Mutating a minibinder against an RNA ligase-like protein

The target is a T4 RNA ligase 1-like N-terminal domain-containing protein from Candidatus Woesearchaeota.

Target sequence: MKEPAEINSELIKEELFKDWKKLHPNSFLSHFFAVLPSIDFMSLSEDNWELGFFDPESKKITVFNRSNKNWVIKPADDVFKKETDSLEELKLQEIKLKTEEAFARFQEESKNAFPKEVCGQGFLILQKWNGSTVWNFTFITRTLKFANLKINANDGSLFEQNLIDLVDKKTGV

Starting binder: QKALSSEEAIEFLARFARRLKALKARLEESGEEGPSEEDRREILSAVAAFIDFVRRNPHIFAAISLAELYEELRR

In silico complex, binder last:
Amino acid sequence: MKEPAEINSELIKEELFKDWKKLHPNSFLSHFFAVLPSIDFMSLSEDNWELGFFDPESKKITVFNRSNKNWVIKPADDVFKKETDSLEELKLQEIKLKTEEAFARFQEESKNAFPKEVCGQGFLILQKWNGSTVWNFTFITRTLKFANLKINANDGSLFEQNLIDLVDKKTGV
Amino acid sequence: QKALSSEEAIEFLARFARRLKALKARLEESGEEGPSEEDRREILSAVAAFIDFVRRNPHIFAAISLAELYEELRR
Repeated sequence: MKEPAEINSELIKEELFKDWKKLHPNSFLSHFFAVLPSIDFMSLSEDNWELGFFDPESKKITVFNRSNKNWVIKPADDVFKKETDSLEELKLQEIKLKTEEAFARFQEESKNAFPKEVCGQGFLILQKWNGSTVWNFTFITRTLKFANLKINANDGSLFEQNLIDLVDKKTGV
Repeated sequence: QKALSSEEAIEFLARFARRLKALKARLEESGEEGPSEEDRREILSAVAAFIDFVRRNPHIFAAISLAELYEELRR
């Protein structure tokens, strides 16, 4: 499986990206995104990755993904939390933990953090978060909670864990 | 396949939270019998809708955690 750095290298060589970049010269890679059918690494396809680029001038994110081996651009859209927060550039050199290793760390840590929960579908965001680069996993559990684990992409340590119930006033804040 | 605005995303999440609340109440009423087939179908439908929402709006989830998003919904 191609790793994020290889996928990014393929995208930035594409004419559609180069044309877009000319109009957005200050934009930068903010994240990778993938929908996860299960906690199994083998369920992830290289074509599931989406790359987000944040433009600090417009405060919008443009998303690129592959469809049938072609790159496609999604319309730019607003960043949800607009206060003084801005997305940080994802620096590919900080990603030392490979994708399969990140899944293995999630599976190990989830047994400790959520021993009675069964994870179904979810999503993964590879991003800069509070100064660290993280593999940010979120799965929906059989009990309709969100199991969230952020794994440090540099050393595989547990950065953050949450079990979130969207309808309970006492979420794992 | 148009991405939602931030306001449309907040509306979706508010409706989704209400949908989950209703589902959880029905699941609690079921007790040892477990969810009905209709309830199971509704759960799968709600999960699929949420995943589709996330797929169309990954930029929201890159910028804010689920915990923070939930706090915004309660404001």

All structures here are computed, and every effect on binding is a prediction rather than a measurement.

Problem. The first mutant carries A63R and L66Q. Binder A63, in helix 2, grazes target V79, L87 and W129, while L66, in helix 3, rests on target F146. In which direction, if any, does binding change?

Solution. Predicted binding deteriorates, so the starting binder remains the current lead. The pose shifts and R63 finds no lasting partner. Q66 leaves F146 for target I164, D165, L166 and T171, hydrogen bonding to the D165 backbone. That bond may not repay the loss of hydrophobic packing.

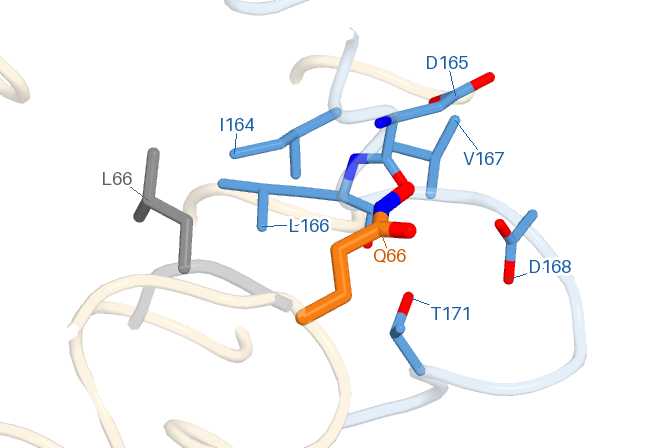
L66Q near target I164, D165 and L166, with the old binder overlaid on the new pose, the old side chain gray, the new one orange and target residues blue. Each close-up shows one of several predicted models, with close polar atoms joined by dashes; a bond that most other predictions lack is treated as absent in the text.

Problem. Binder L20, in helix 1, touches target L144 and L166, and L69, in helix 3, touches target F80. Could L20M with L69E boost binding?

Solution. No, predicted binding falls sharply. M20 keeps only target L166, and E69 has no stable contact. A carboxylate probably suits the F80 ring poorly, though either mutation could contribute.

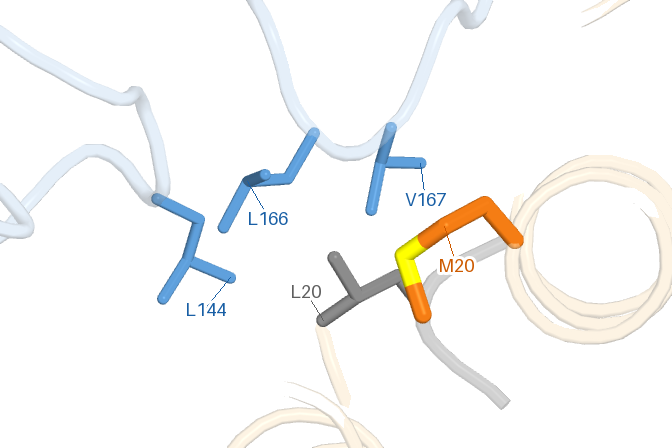
L20M beside target L144, L166 and V167.

Problem. Binder P58, in helix 2, lies against target F33, and A67, in helix 3, brushes target I164. Do P58T and A67K weaken binding?

Solution. No, they are predicted to strengthen it, and this mutant becomes the current lead. T58 keeps F33 and adds a hydrogen bond to target E50, which proline's side chain cannot make. The longer K67 settles against I164. Either gain could explain the result.

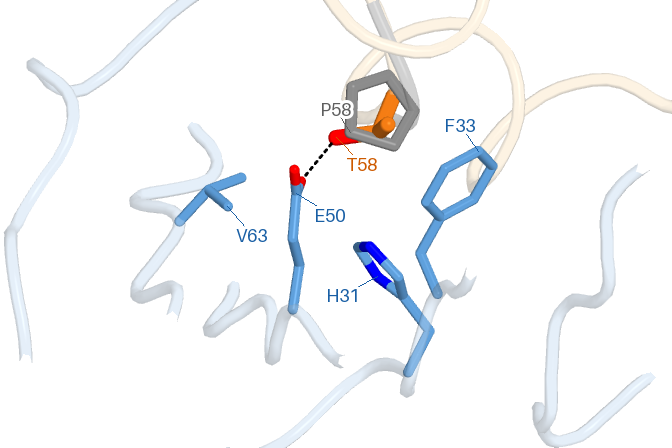
P58T with target H31, F33 and E50.

Problem. Binder K21, in helix 1, contacts target V167, and Y70, in helix 3, contacts target L166. Do K21Q and Y70W weaken the interaction?

Solution. No, the modeled interaction is essentially unaffected, and the current lead stays. Both contacts survive, and W70 hydrogen bonds to the L166 backbone. Another large aromatic ring seems acceptable at position 70.

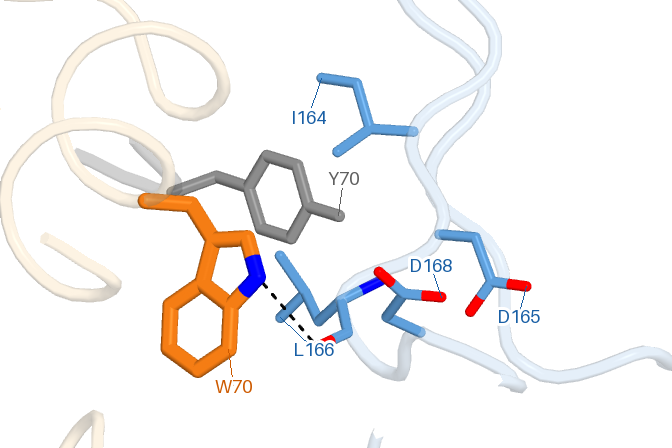
Y70W near target I164, D165, L166 and D168.

Problem. Binder A3, in the opening loop, touches target D77. A62, in helix 2, touches target H31 and makes a backbone hydrogen bond to target Q127. Is binding preserved, improved or reduced following A3L and A62Q?

Solution. Predicted binding is improved, and both mutations join the current lead. L3 meets target D78. Q62 keeps the Q127 bond, hydrogen bonds to H31 and reaches target L87 and I125. Glutamine plausibly fills a partly polar space that alanine leaves open, although L3 may also help.

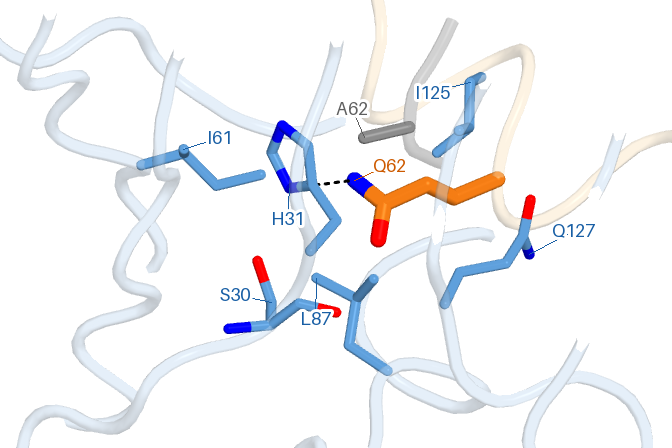
A62Q among target H31, L87, I125 and Q127.

Problem. Binder S5, in helix 1, rests on target F80, and E68, in helix 3, skims target W129. What do S5R and E68F do to affinity?

Solution. They lower predicted affinity and are dropped. R5 gives up F80 and only grazes target E83, while F68 holds no contact. The likely cost is lost packing with little in return from either bulky side chain.

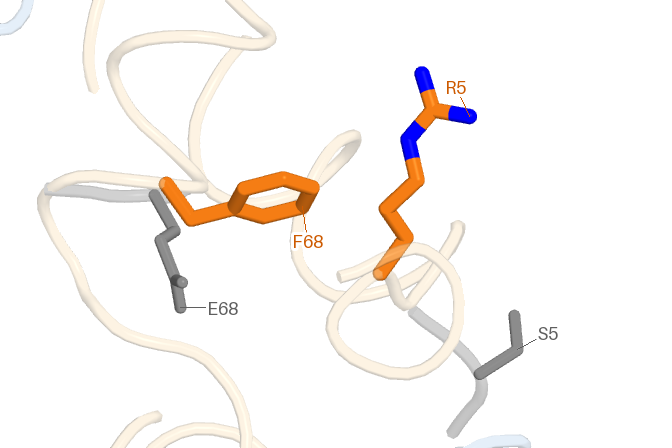
S5R and E68F, with no target residue near enough to draw.

Problem. In binder helix 2, V47 touches target Q121 and I140, and F50 touches target F123 and F146. Which way, if at all, does binding move with V47L and F50I?

Solution. Modeled binding deteriorates. L47 keeps the same partners, but I50 retains only F146. Isoleucine may be too short to span both target rings in this pose, though its effect is not isolated.

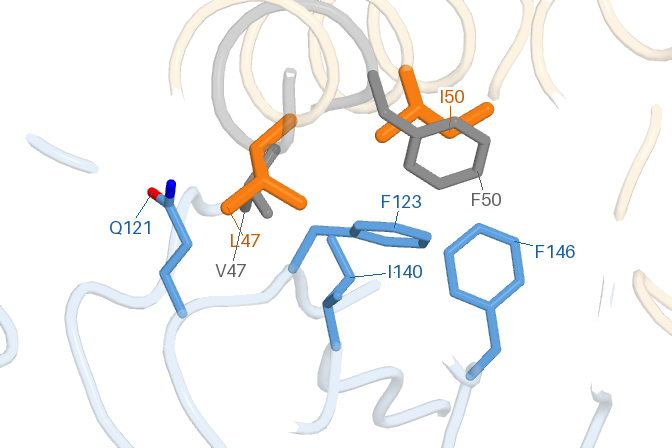
V47L and F50I against target Q121, F123, I140 and F146.

Problem. In binder helix 3, L66 now contacts target F146 and I164. Y70 lies against target I164, L166, D168 and T171, hydrogen bonding to D168. Could L66E with Y70N strengthen binding?

Solution. No, expected binding drops steeply. E66 contacts target N162 and I164 but loses F146, and N70 hardly reaches I164. As with L66Q, a polar replacement abandons F146, suggesting that this patch prefers hydrophobic bulk.

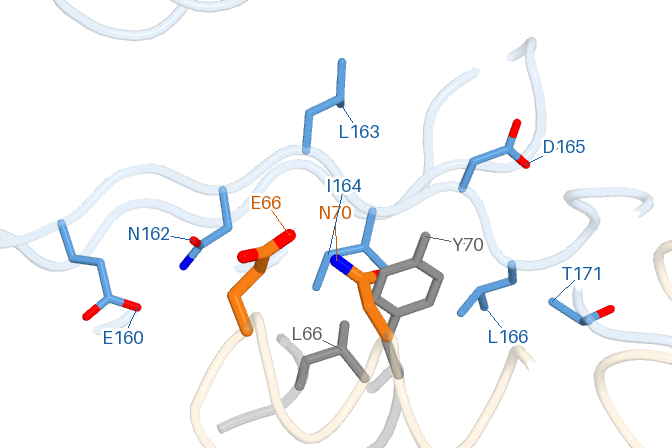
Y70N and L66E near target N162, I164 and L166.

Problem. Binder L27, in helix 1, touches target L144. R74, in helix 3, touches target K170 and T171, close to the lysine's positive charge. Do L27I and R74Q weaken binding?

Solution. No, computed binding strengthens, and both enter the current lead. The pose shifts: I27 meets target V167, Q74 has no regular contact, and binder R40 lies against target R142 and L144, hydrogen bonding to the R142 backbone. Relief of repulsion at K170, the new seating or both may outweigh the contacts helix 1 loses.

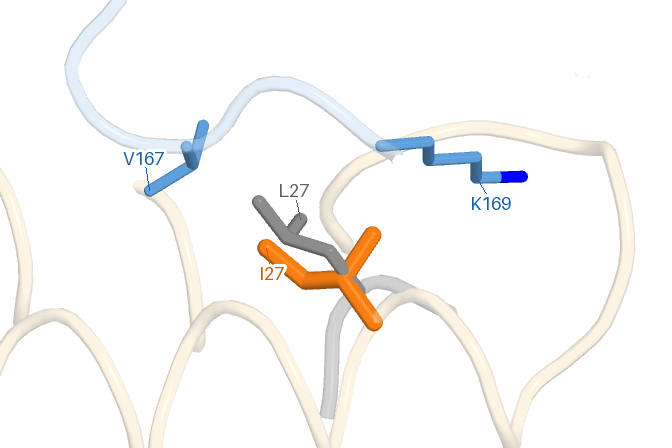
L27I beside target V167 and K169.

Problem. In binder helix 2, V47 now sits on target I140 and F146. F61 touches target I125 and makes a backbone hydrogen bond to target Q127. Do V47F and F61L weaken the interaction?

Solution. Yes, the predicted interaction weakens greatly. Both positions keep their partners, and L61 adds target F123. However, the pose shifts, parting binder I27 from target V167 and binder R40 from target R142. Extra bulk at 47 may displace the helix, but L61 could share the blame.

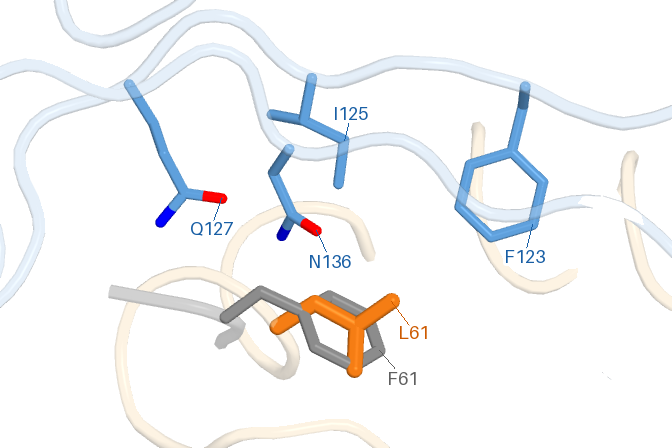
F61L with target F123, I125 and Q127.

Problem. Binder K24, in helix 1, leans on target V167, and loop residue I64 brushes target W129. Do K24V and I64T preserve, improve or reduce binding?

Solution. Predicted binding is much reduced. V24 only skims target L144 and V167, T64 lacks a lasting contact, and a shifted pose again loses those I27 and R40 contacts. Lysine's long hydrocarbon stem may supply reach that valine lacks.

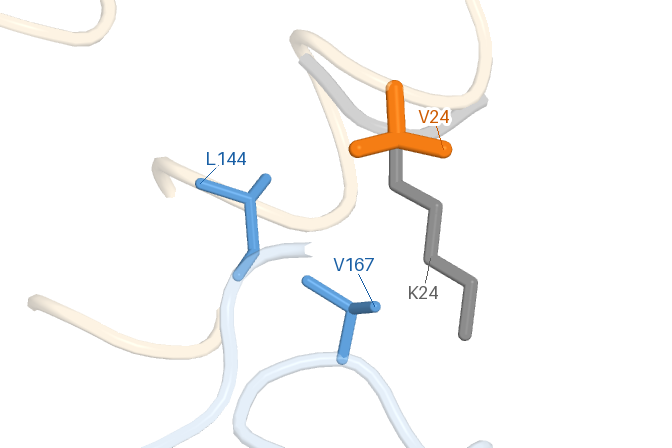
K24V near target L144 and V167.

Problem. Neither binder Q1, in the opening loop, nor A48, in helix 2, consistently touches the target. What do Q1S and A48D do to affinity?

Solution. They leave computed affinity about unchanged and are not kept. S1 stays free, while D48 hydrogen bonds to target Q121. The new bond may merely offset the cost of taking water away from a carboxylate.

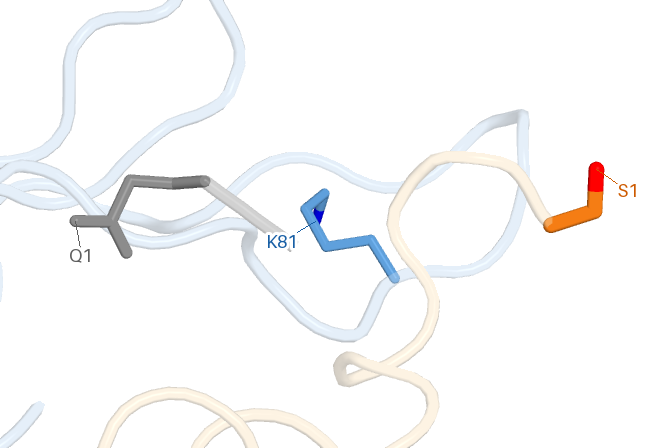
Q1S with target K81.

Problem. In binder helix 1, S5 touches target F80, while F12 has no regular target partner. In which direction, if any, do S5N and F12W move binding?

Solution. Predicted binding deteriorates. N5 keeps F80 and W12 stays unengaged, so local contacts do not explain the result. The pose does shift, separating binder I27 from target V167 and binder R40 from target R142.

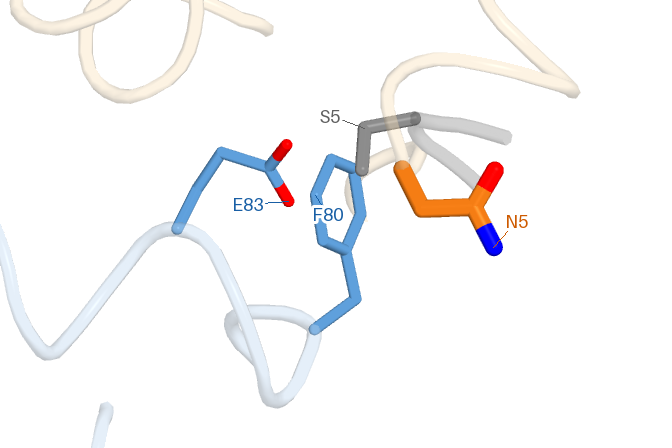
S5N near target F80 and E83.

Problem. Binder Q1 has no stable contact, and E28, in helix 1, grazes target D168, K169 and K170. Could Q1S with E28D boost binding?

Solution. No, binding is expected to stay level, and the current lead stands. Neither new residue holds a contact, so these positions probably contribute little.

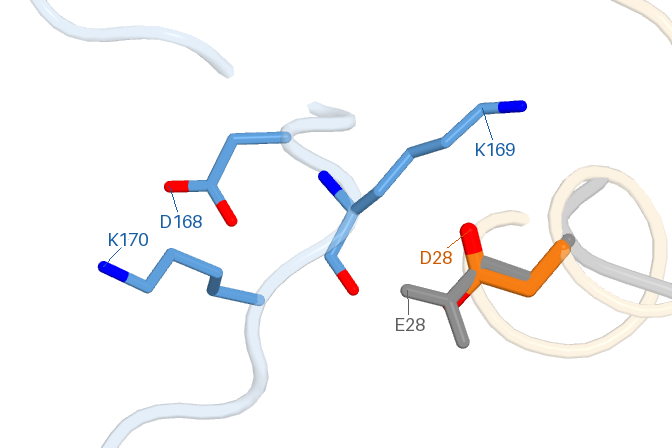
E28D beside target D168, K169 and K170.

Problem. In binder helix 1, S5 rests on target F80, and K21 now lacks a steady partner. Do S5N and K21R weaken binding?

Solution. No, modeled binding looks unaffected, and neither is kept. N5 touches target F80 and K81, while R21 stays free. Since S5N is tolerated here, F12W becomes the likelier cause of the earlier decline.

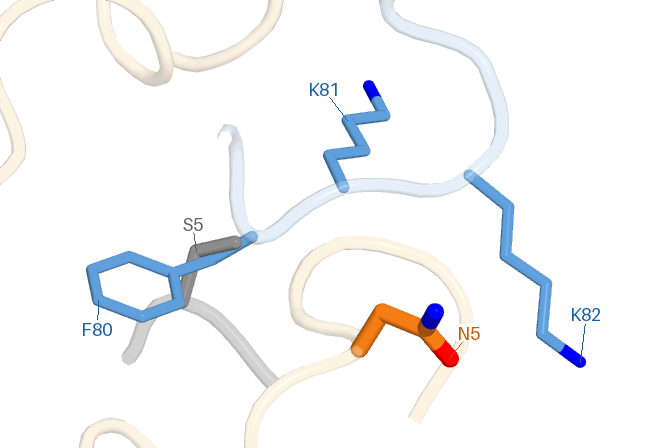
S5N with target F80, K81 and K82.

The best design overall carries A3L, L27I, P58T, A62Q, A67K and R74Q. It is predicted to bind far better than the start, with a confidently modeled interface.

Final binder: QKLLSSEEAIEFLARFARRLKALKARIEESGEEGPSEEDRREILSAVAAFIDFVRRNTHIFQAISLKELYEELQR

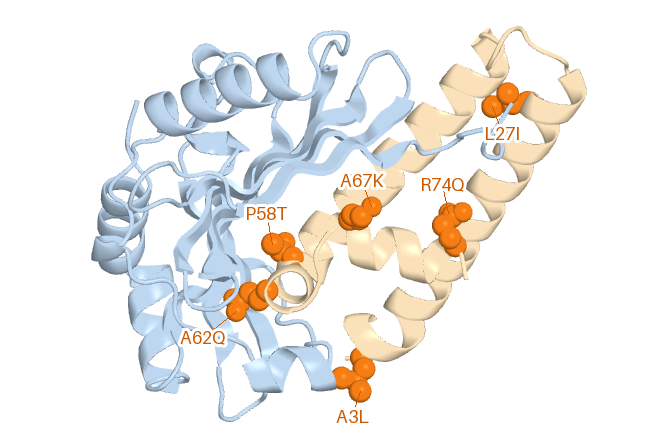
The final complex, with the target pale blue, the binder pale orange and mutated side chains as orange spheres.

The predictions favor hydrophobic cover for the target's strands: binder V47, F50, I51, V54, F61 and L66 over target F33, F123, I125, I140, F146 and I164. Alongside, they favor neutral polar residues, with T58 against target H31, F33 and I125, and Q62 finally hydrogen bonding to the backbones of target S30 and E88. On the target's loops, binder K24 and I27 offer hydrocarbon to V167, binder R40 bonds to the R142 backbone, and binder S5, A9 and I60 gather around F80.

Because mutations come in pairs, single-position preferences remain inferences. The predictions favor a compact valine at binder position 47, aromatic rings at 50, 61 and 70, leucine at 66, a long side chain at 24 and no positive charge at 74. They disfavor polar replacements for L66 or L69, and changes that pull I27 and R40 off their partners. An added hydrogen bond alone does not ensure better predicted binding.